Substitutions in a minibinder against Protein ApaG

A lone arginine supplies the only positively charged side chain in this site on the bacterial protein ApaG. The rest is mostly β-strand, with exposed valines, glutamines and aromatic residues. The binder is a helical protein of 71 residues. All structures and effects on binding described here are computed, not measured.

Target sequence: MSEATTRDIRVIVQSQYLPAQSDPPHCWFFVYQVTIDNLSQDPVQLLSREWVITDGEGHTERVRGPGVVGQQPRIDPGETFQYVSGCPLSTPIGTMGGNYTMRLDNGDTFAATIGTFVLKDPMSMN

Starting binder: EKFDYQMSPKANKKFLEQGKEMGNPELVFEALGEYFKILYEDSKNLSEEELKAKEEEYEKKAEKFLKRMKQ

Predicted structure:
Amino acid sequence: MSEATTRDIRVIVQSQYLPAQSDPPHCWFFVYQVTIDNLSQDPVQLLSREWVITDGEGHTERVRGPGVVGQQPRIDPGETFQYVSGCPLSTPIGTMGGNYTMRLDNGDTFAATIGTFVLKDPMSMN
Amino acid sequence: EKFDYQMSPKANKKFLEQGKEMGNPELVFEALGEYFKILYEDSKNLSEEELKAKEEEYEKKAEKFLKRMKQ
């Protein structure tokens, strides 16, 4: 789990290892749920995502894409947006983190932080 | 390789609604795992365009799986 707040945009991520969907030593499969709370007084439009994913051997990949789950949601003050996704790793442990690019109604943008969290098979040795 | 697999908006909504109804996110994560396993296996041989073309099929599979969990 992670929690980070940027300009009153709170990003919470909860993750879980799925042994039944994994195939060690080839694949360790994880799911995660993202919750984005707009605690500010200003609407934001989520434009894009960037994930920085590091595996247990130190290999880092960056995943960039427009929106989330086929959407660029507008999140009004006091509103919450949630989505779920999956991440396969080639190691039993790794990390995920990154940012969302948000746009304000005046056209300005900022990066809302996704706090780094650990993905781990609970039966693995660190 | 692509790590951040995106489900369709419709499937995402269904899984989130089920999580609220059950009050147990761990059971919803197990259901998500079966959905994502299918998507992951297809992604090995299909392009992003081909995966997008199969979104309706994935949505129907998600509906079927969620119905079994509600019973």
């Amino acid at each position: 789990m992670s929690e980070a707040t940027t300009r009153d945009i709170r990003v919470i991520v909860q993750s879980q290892y799925l042994p039944a969907q994994s195939d060690p030593p080839h694949c360790w499969f994880f799911v995660y749920q993202v919750t984005i709370d707009n605690l500010s007084q200003d609407p934001v439009q989520l434009l894009s995502r960037e994930w920085v994913i590091t595996d247990g051997e130190g290999h880092t990949e960056r995943v960039r894409g427009p929106g989330v789950v086929g959407q660029q949601p507008r999140i009004d003050p006091g509103e919450t947006f949630q989505y779920v996704s999956g991440c396969p790793l080639s190691t039993p442990i790794g990390t995920m983190g990154g940012n969302y690019t948000m746009r304000l109604d005046n056209g300005d943008t900022f990066a809302a932080t996704i706090g780094t969290f650990v993905l781990k098979d609970p039966m693995s040795m660190n | 390789e692509k790590f951040d697999y995106q489900m369709s908006p419709k499937a995402n909504k269904k899984f989130l609604e089920q999580g609220k109804e059950m009050g147990n996110p761990e059971l919803v994560f197990e259901a998500l795992g079966e959905y994502f396993k299918i998507l992951y296996e297809d992604s090995k041989n299909l392009s992003e365009e081909e995966l997008k073309a199969k979104e309706e099929e994935y949505e129907k599979k998600a509906e079927k799986f969620l119905k079994r969990m509600k019973q």

In the binder's N-terminal loop, D4 forms a salt bridge with that arginine, target R49. Helix 1 sets N12 against target V69 and Y83, while helix 2 lays F29, L32, F36 and Y40 across the sheet. Both chains have a phenylalanine numbered 29. Each design is made from and compared with the reference, the best design so far, and its substitutions carry forward only if it becomes the new reference.

Design 1. Q6W/N12I/L16Q/F29L is expected to be a weaker binder than the starting sequence. It cannot be placed reliably on the target. In the reference, binder Q6 and N12 hydrogen-bond to the backbone of target V69 and V84, respectively, so removing both amides may contribute.

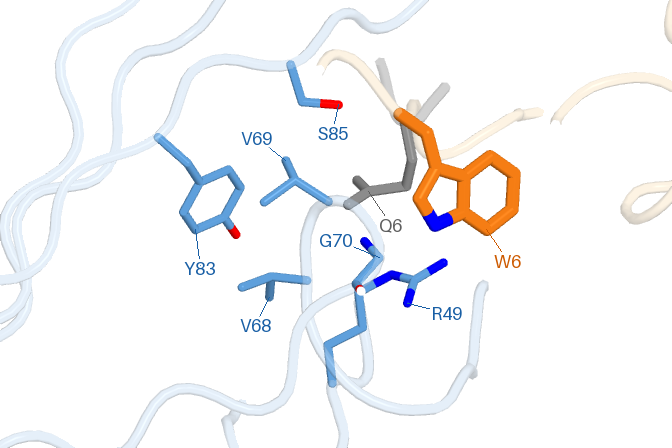
Binder Q6W near target R49, V69 and S85, with the old side chain gray, the new one orange and target residues blue. Throughout, dashed lines are the polar contacts of just the one model drawn; the text follows the consensus of the predictions, so the two can differ.

Design 2. F3Y/Q6D/N12V/E30L is also expected to bind more weakly, and its pose is uncertain. Valine at binder position 12 has no side-chain hydrogen-bonding group, and aspartate at position 6 is shorter than glutamine and lacks its donor. Either could cost a link to the target backbone.

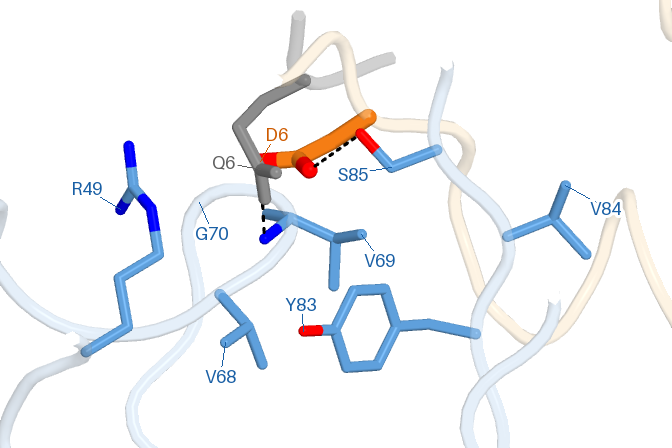
Binder Q6D beside target R49, V69 and S85.

Design 3. With M7F/L16D/F29D, a weaker binder is expected. No dependable pose emerges, but two carboxylates replace hydrophobic side chains that covered target V31, Q33 and Q82. Burying charge on this neutral patch is probably costly.

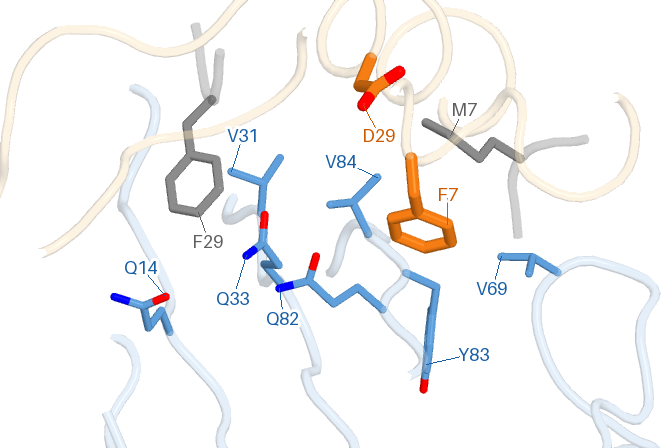
Binder M7F/F29D, laid onto the reference pose, with target V31, Q33 and V84.

Design 4. F3H/L16N/G33Q/K37S lowers the expected binding strength. The new contacts cannot be assigned. Binder L16 had rested on target Q33 and Q82, and binder K37 on target Q21; their smaller, polar replacements may cover these residues less well.

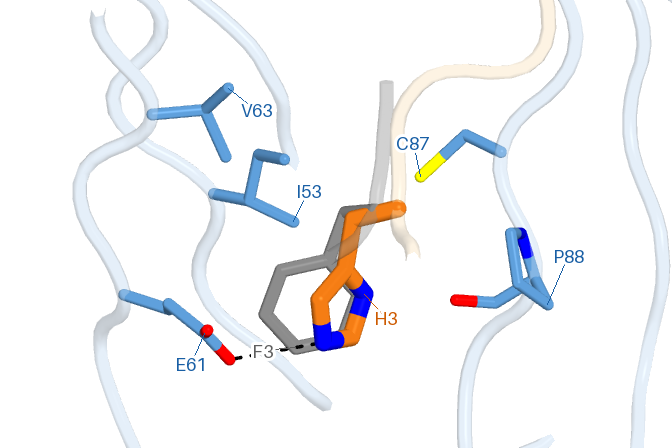
Binder F3H among target I53, C87 and P88.

Design 5. The expectation for E1M/F3I/F29I is a weaker binder, with no well-defined pose. Of the three original residues, only binder F29 made substantial contact, with target Q16, V31 and Q33. A β-branched isoleucine may be a poor substitute for its flat ring.

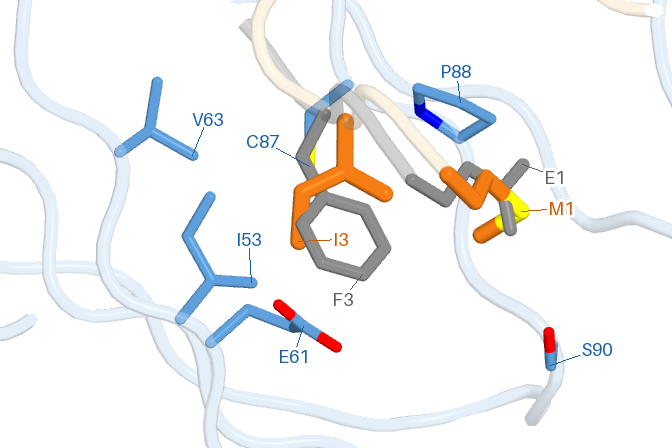
Binder E1M/F3I near target I53, E61 and P88.

Design 6. F3K/P25I/F29L/F36L is expected to be a stronger binder and becomes the reference. Binder L36 keeps the contacts with target F29 and S85 but gives up V31 and G86, while binder L29 trades its predecessor's partners for target V84. In helix 1, L16 gains target Y83 and V84, and K20 hydrogen-bonds to target Q82. Smaller side chains on helix 2 may let helix 1 settle closer, although the N-terminal loop loses hydrogen bonds and no substitution is isolated.

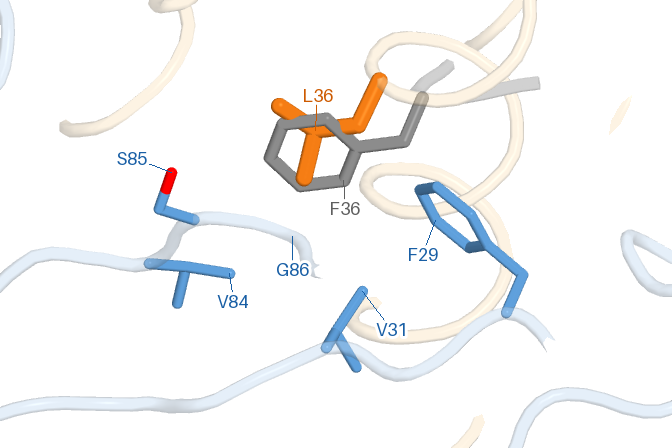
Binder F36L against target F29, V31, S85 and G86.

Design 7. V28M/L29F/F65I gives what is expected to be a much stronger binder, and all three substitutions are kept. The restored ring of binder F29 spreads over target Q16, V31, Y32 and Q33, and binder M28 reaches target V84, which valine did not. Binder I65, in helix 3, makes no lasting contact. Broader coverage of the sheet is a plausible cause, along with a recovered backbone hydrogen bond from binder Y5 to target S85.

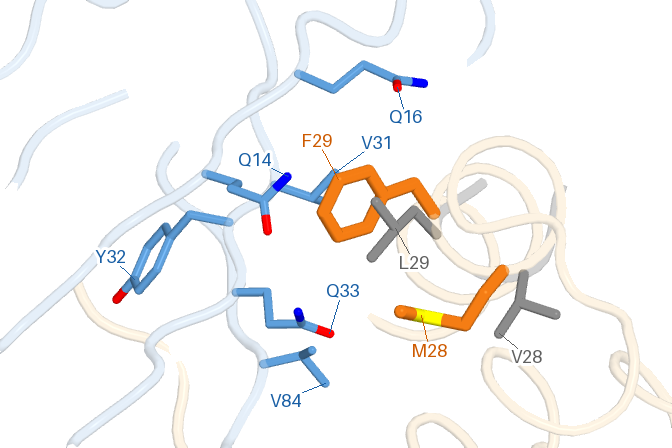
Binder V28M/L29F with target Q16, V31, Y32, Q33 and V84.

Design 8. K2Q/M28L/L32F is expected to be a much weaker binder. Binder Q2 gains target V63, but L28 falls short of target V84, and binder F32 keeps V84 while losing target V31. Binder M7 also leaves target V84, and binder F29 leaves target Y32. The bulkier residue 32 may prop its neighbors away from the sheet.

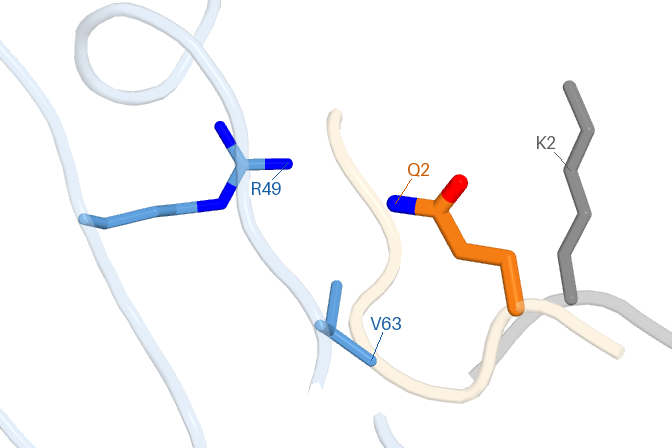
Binder K2Q beside target R49 and V63.

Design 9. For Q6Y/L16Q/E30P, much weaker binding is expected. Binder Y6 retains neither the packing on target R49 nor the hydrogen bond to target V69, although the new glutamine at position 16 hydrogen-bonds to target Q33. Proline within helix 2 may distort it, which would fit the contacts lost by nearby binder M28 and F29.

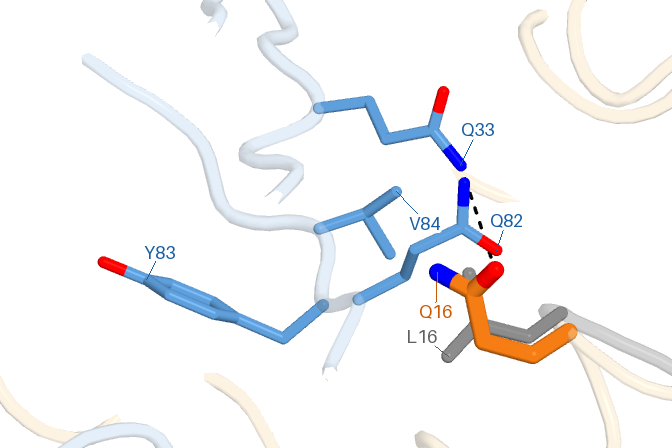
Binder L16Q near target Q33 and Q82.

Design 10. A much weaker binder is expected from M7L/L16K/I25P/F29W. Binder W29 meets the same target residues as phenylalanine, but L7 and K16 only graze the surface. Target V84 loses both its backbone hydrogen bond with binder N12 and its contact with binder M28, suggesting a general loosening around this valine.

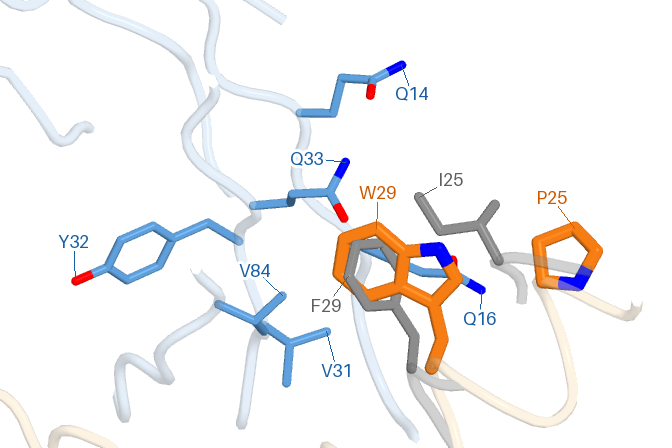
Binder I25P/F29W with target Q14, Q16, V31 and Q33.

Design 11. Y5R/Q6R/L32A is expected to bind about as strongly as the reference, which stays in place. Binder R5 loses the backbone hydrogen bond to target S85, and binder R6 brings a like charge close to target R49. Binder A32 only brushes target V84, but binder L16, K20 and F29 gain contacts with target V84, Q82 and Q14, respectively. Gains along the helices may offset losses in the loop.

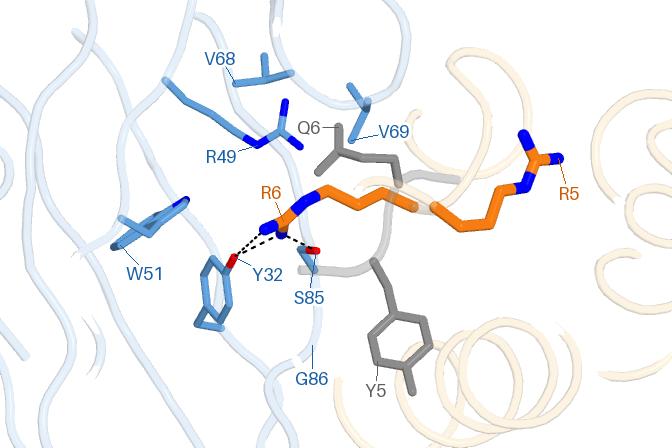
Binder Y5R/Q6R near target R49, V69 and S85.

Design 12. K3E/I25S/F29L/Y40W yields a binder expected to be weaker. Binder L29 retains only target Q16 from the patch the ring covered, and binder E3 loses the lysine's contacts with target I53, E61 and P88, perhaps through repulsion by E61. Binder W40 adds target C27, apparently too little to compensate.

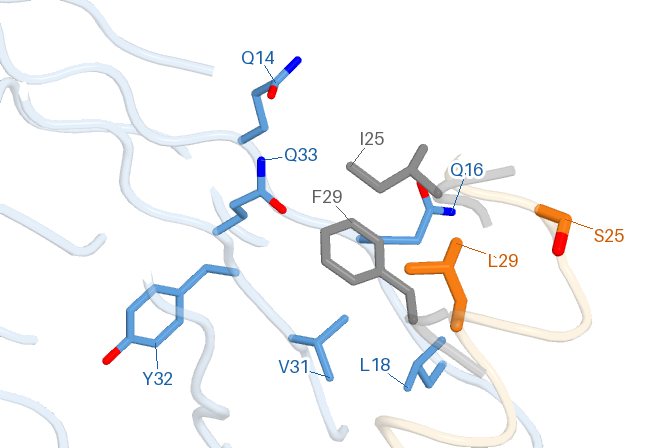
Binder I25S/F29L beside target Q14, Q16, V31 and Q33.

Design 13. With Q18F/L32A/S43A, the binder is expected to be stronger, and this design becomes the reference. Binder positions 18 and 43 have no stable target contact before or after. Binder A32 still touches target V84, binder F29 extends to target Q14 and V84, and binder Q6 gains a hydrogen bond to target R49. As in design 11, alanine may leave the ring room to settle, though indirect effects of the other two substitutions cannot be excluded.

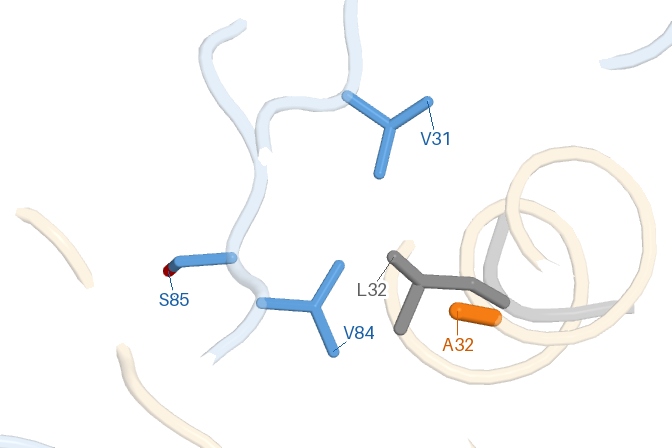
Binder L32A against target V31, V84 and S85.

Design 14. N12T/K20R/M28S is expected to be a weaker binder. Binder T12 still lies against target V69 and Y83 but lacks asparagine's hydrogen bonds to the backbone of target Q82 and V84. Binder S28 no longer reaches target V84, and position 20 remains marginal. The missing hydrogen bonds are a likely contributor.

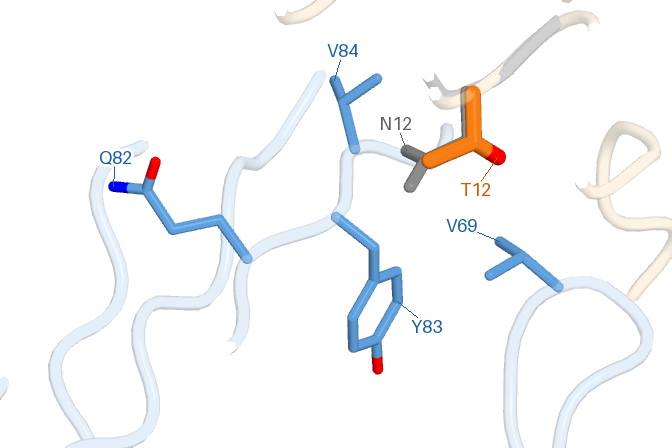
Binder N12T among target V69, Q82, Y83 and V84.

Design 15. Weaker binding is likewise expected for D4N/N12S/Y40R. Neutral binder N4 cannot form the salt bridge with target R49, and binder S12 keeps the hydrogen bond to target V84 but not that to Q82. Binder R40 exchanges target G86 and P88 for a hydrogen bond to the backbone of target Q21. The cost may be shared among all three positions.

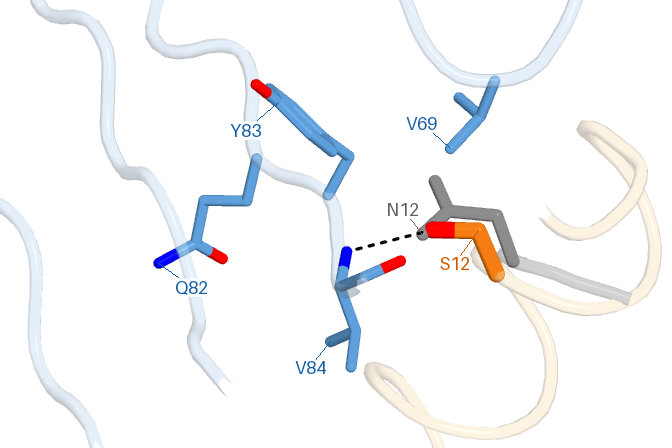
Binder N12S with target V69, Q82, Y83 and V84.

Design 16. Y5L/K20S/M28N leaves expected binding essentially unchanged and is not carried forward. Binder L5 nestles against target F29, G86 and P88 and forms a backbone hydrogen bond to target S85. This may balance the reduced contact of binder N28 and M7 with target V84, and of binder Q6 with target R49 and V69.

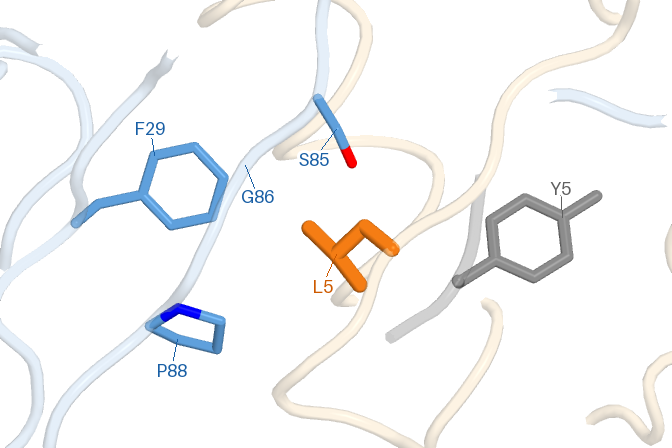
Binder Y5L near target F29, S85, G86 and P88.

Design 17. D4A/S8Y/I25L/M28Y is expected to make the binder weaker. Binder Y28 covers target Q33 and V84, while Y8 and L25 make only glancing contact. Target R49 loses both its salt bridge with binder position 4 and its hydrogen bond with binder Q6. Together with design 15, this suggests that the carboxylate matters.

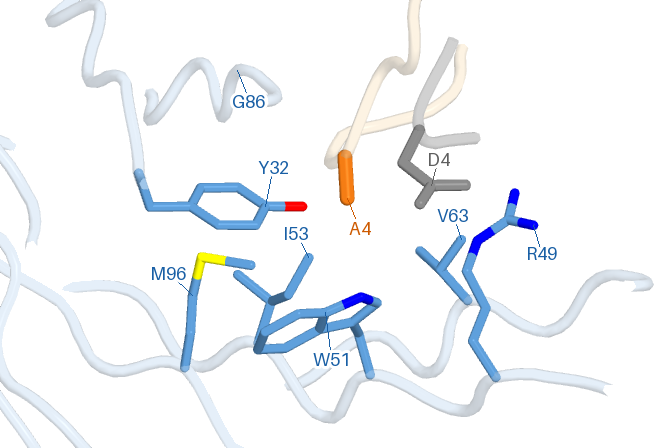
Binder D4A beside target R49, W51 and V63.

Design 18. From N12R/E34L/L36F, a much weaker binder is expected. The pose shifts: binder F36 touches more of the sheet, but R12 has no stable target contact, and binder D4 and Q6 lose their polar links to target R49. Binder position 34 stays peripheral. The larger residues at 12 and 36 may not fit the earlier arrangement, though their effects cannot be separated.

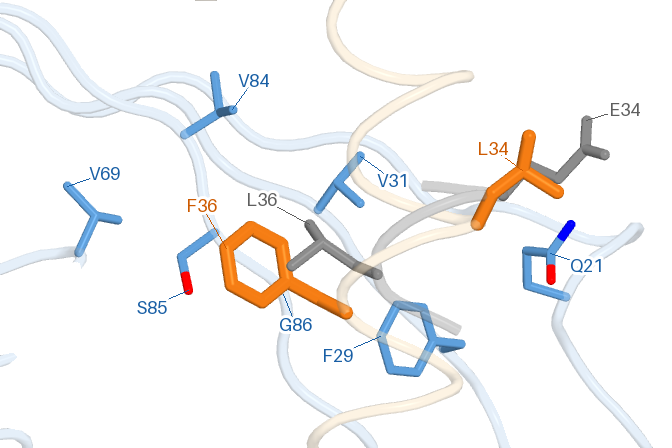
Binder E34L/L36F with target Q21, F29, V84, S85 and G86.

The best of the series is design 13, which is expected to be a much stronger binder than the start and has a confidently predicted interface. It carries F3K/Q18F/P25I/V28M/L32A/F36L/S43A/F65I.

Final binder: EKKDYQMSPKANKKFLEFGKEMGNIELMFEAAGEYLKILYEDAKNLSEEELKAKEEEYEKKAEKILKRMKQ

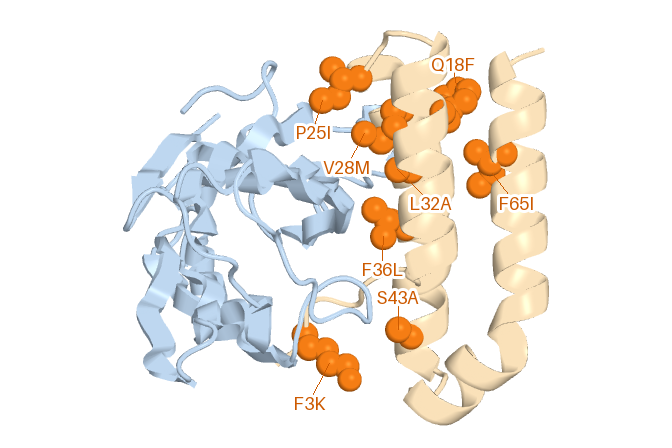
The final complex, with the target pale blue, the binder pale orange and side chains that differ from the start as orange spheres.

Because every design combines substitutions, the preferences at single positions are inferences. The predictions favor a few well-placed polar groups on the binder: aspartate at 4 to pair with target R49, and asparagine at 12 to bond with the backbone of target Q82 and V84. Every design replacing either is expected to bind more weakly. Glutamine at binder position 6 links target R49 and V69, although arginine is tolerated in one combination.

Across the sheet, the predictions favor hydrophobic side chains of matched size. Phenylalanine at binder position 29 covers the patch around target V31, leucine at 16 rests on target Q82, and tyrosine at 40 meets target F29, G86 and P88. Binder M7, M28 and A32 surround target V84, though M28 can be replaced when contacts are gained elsewhere. Alanine at binder position 32 and leucine at 36 appear preferable to phenylalanine at either. The predictions disfavor polar or charged residues at binder position 16, charge at 29 and proline in the middle of helix 2.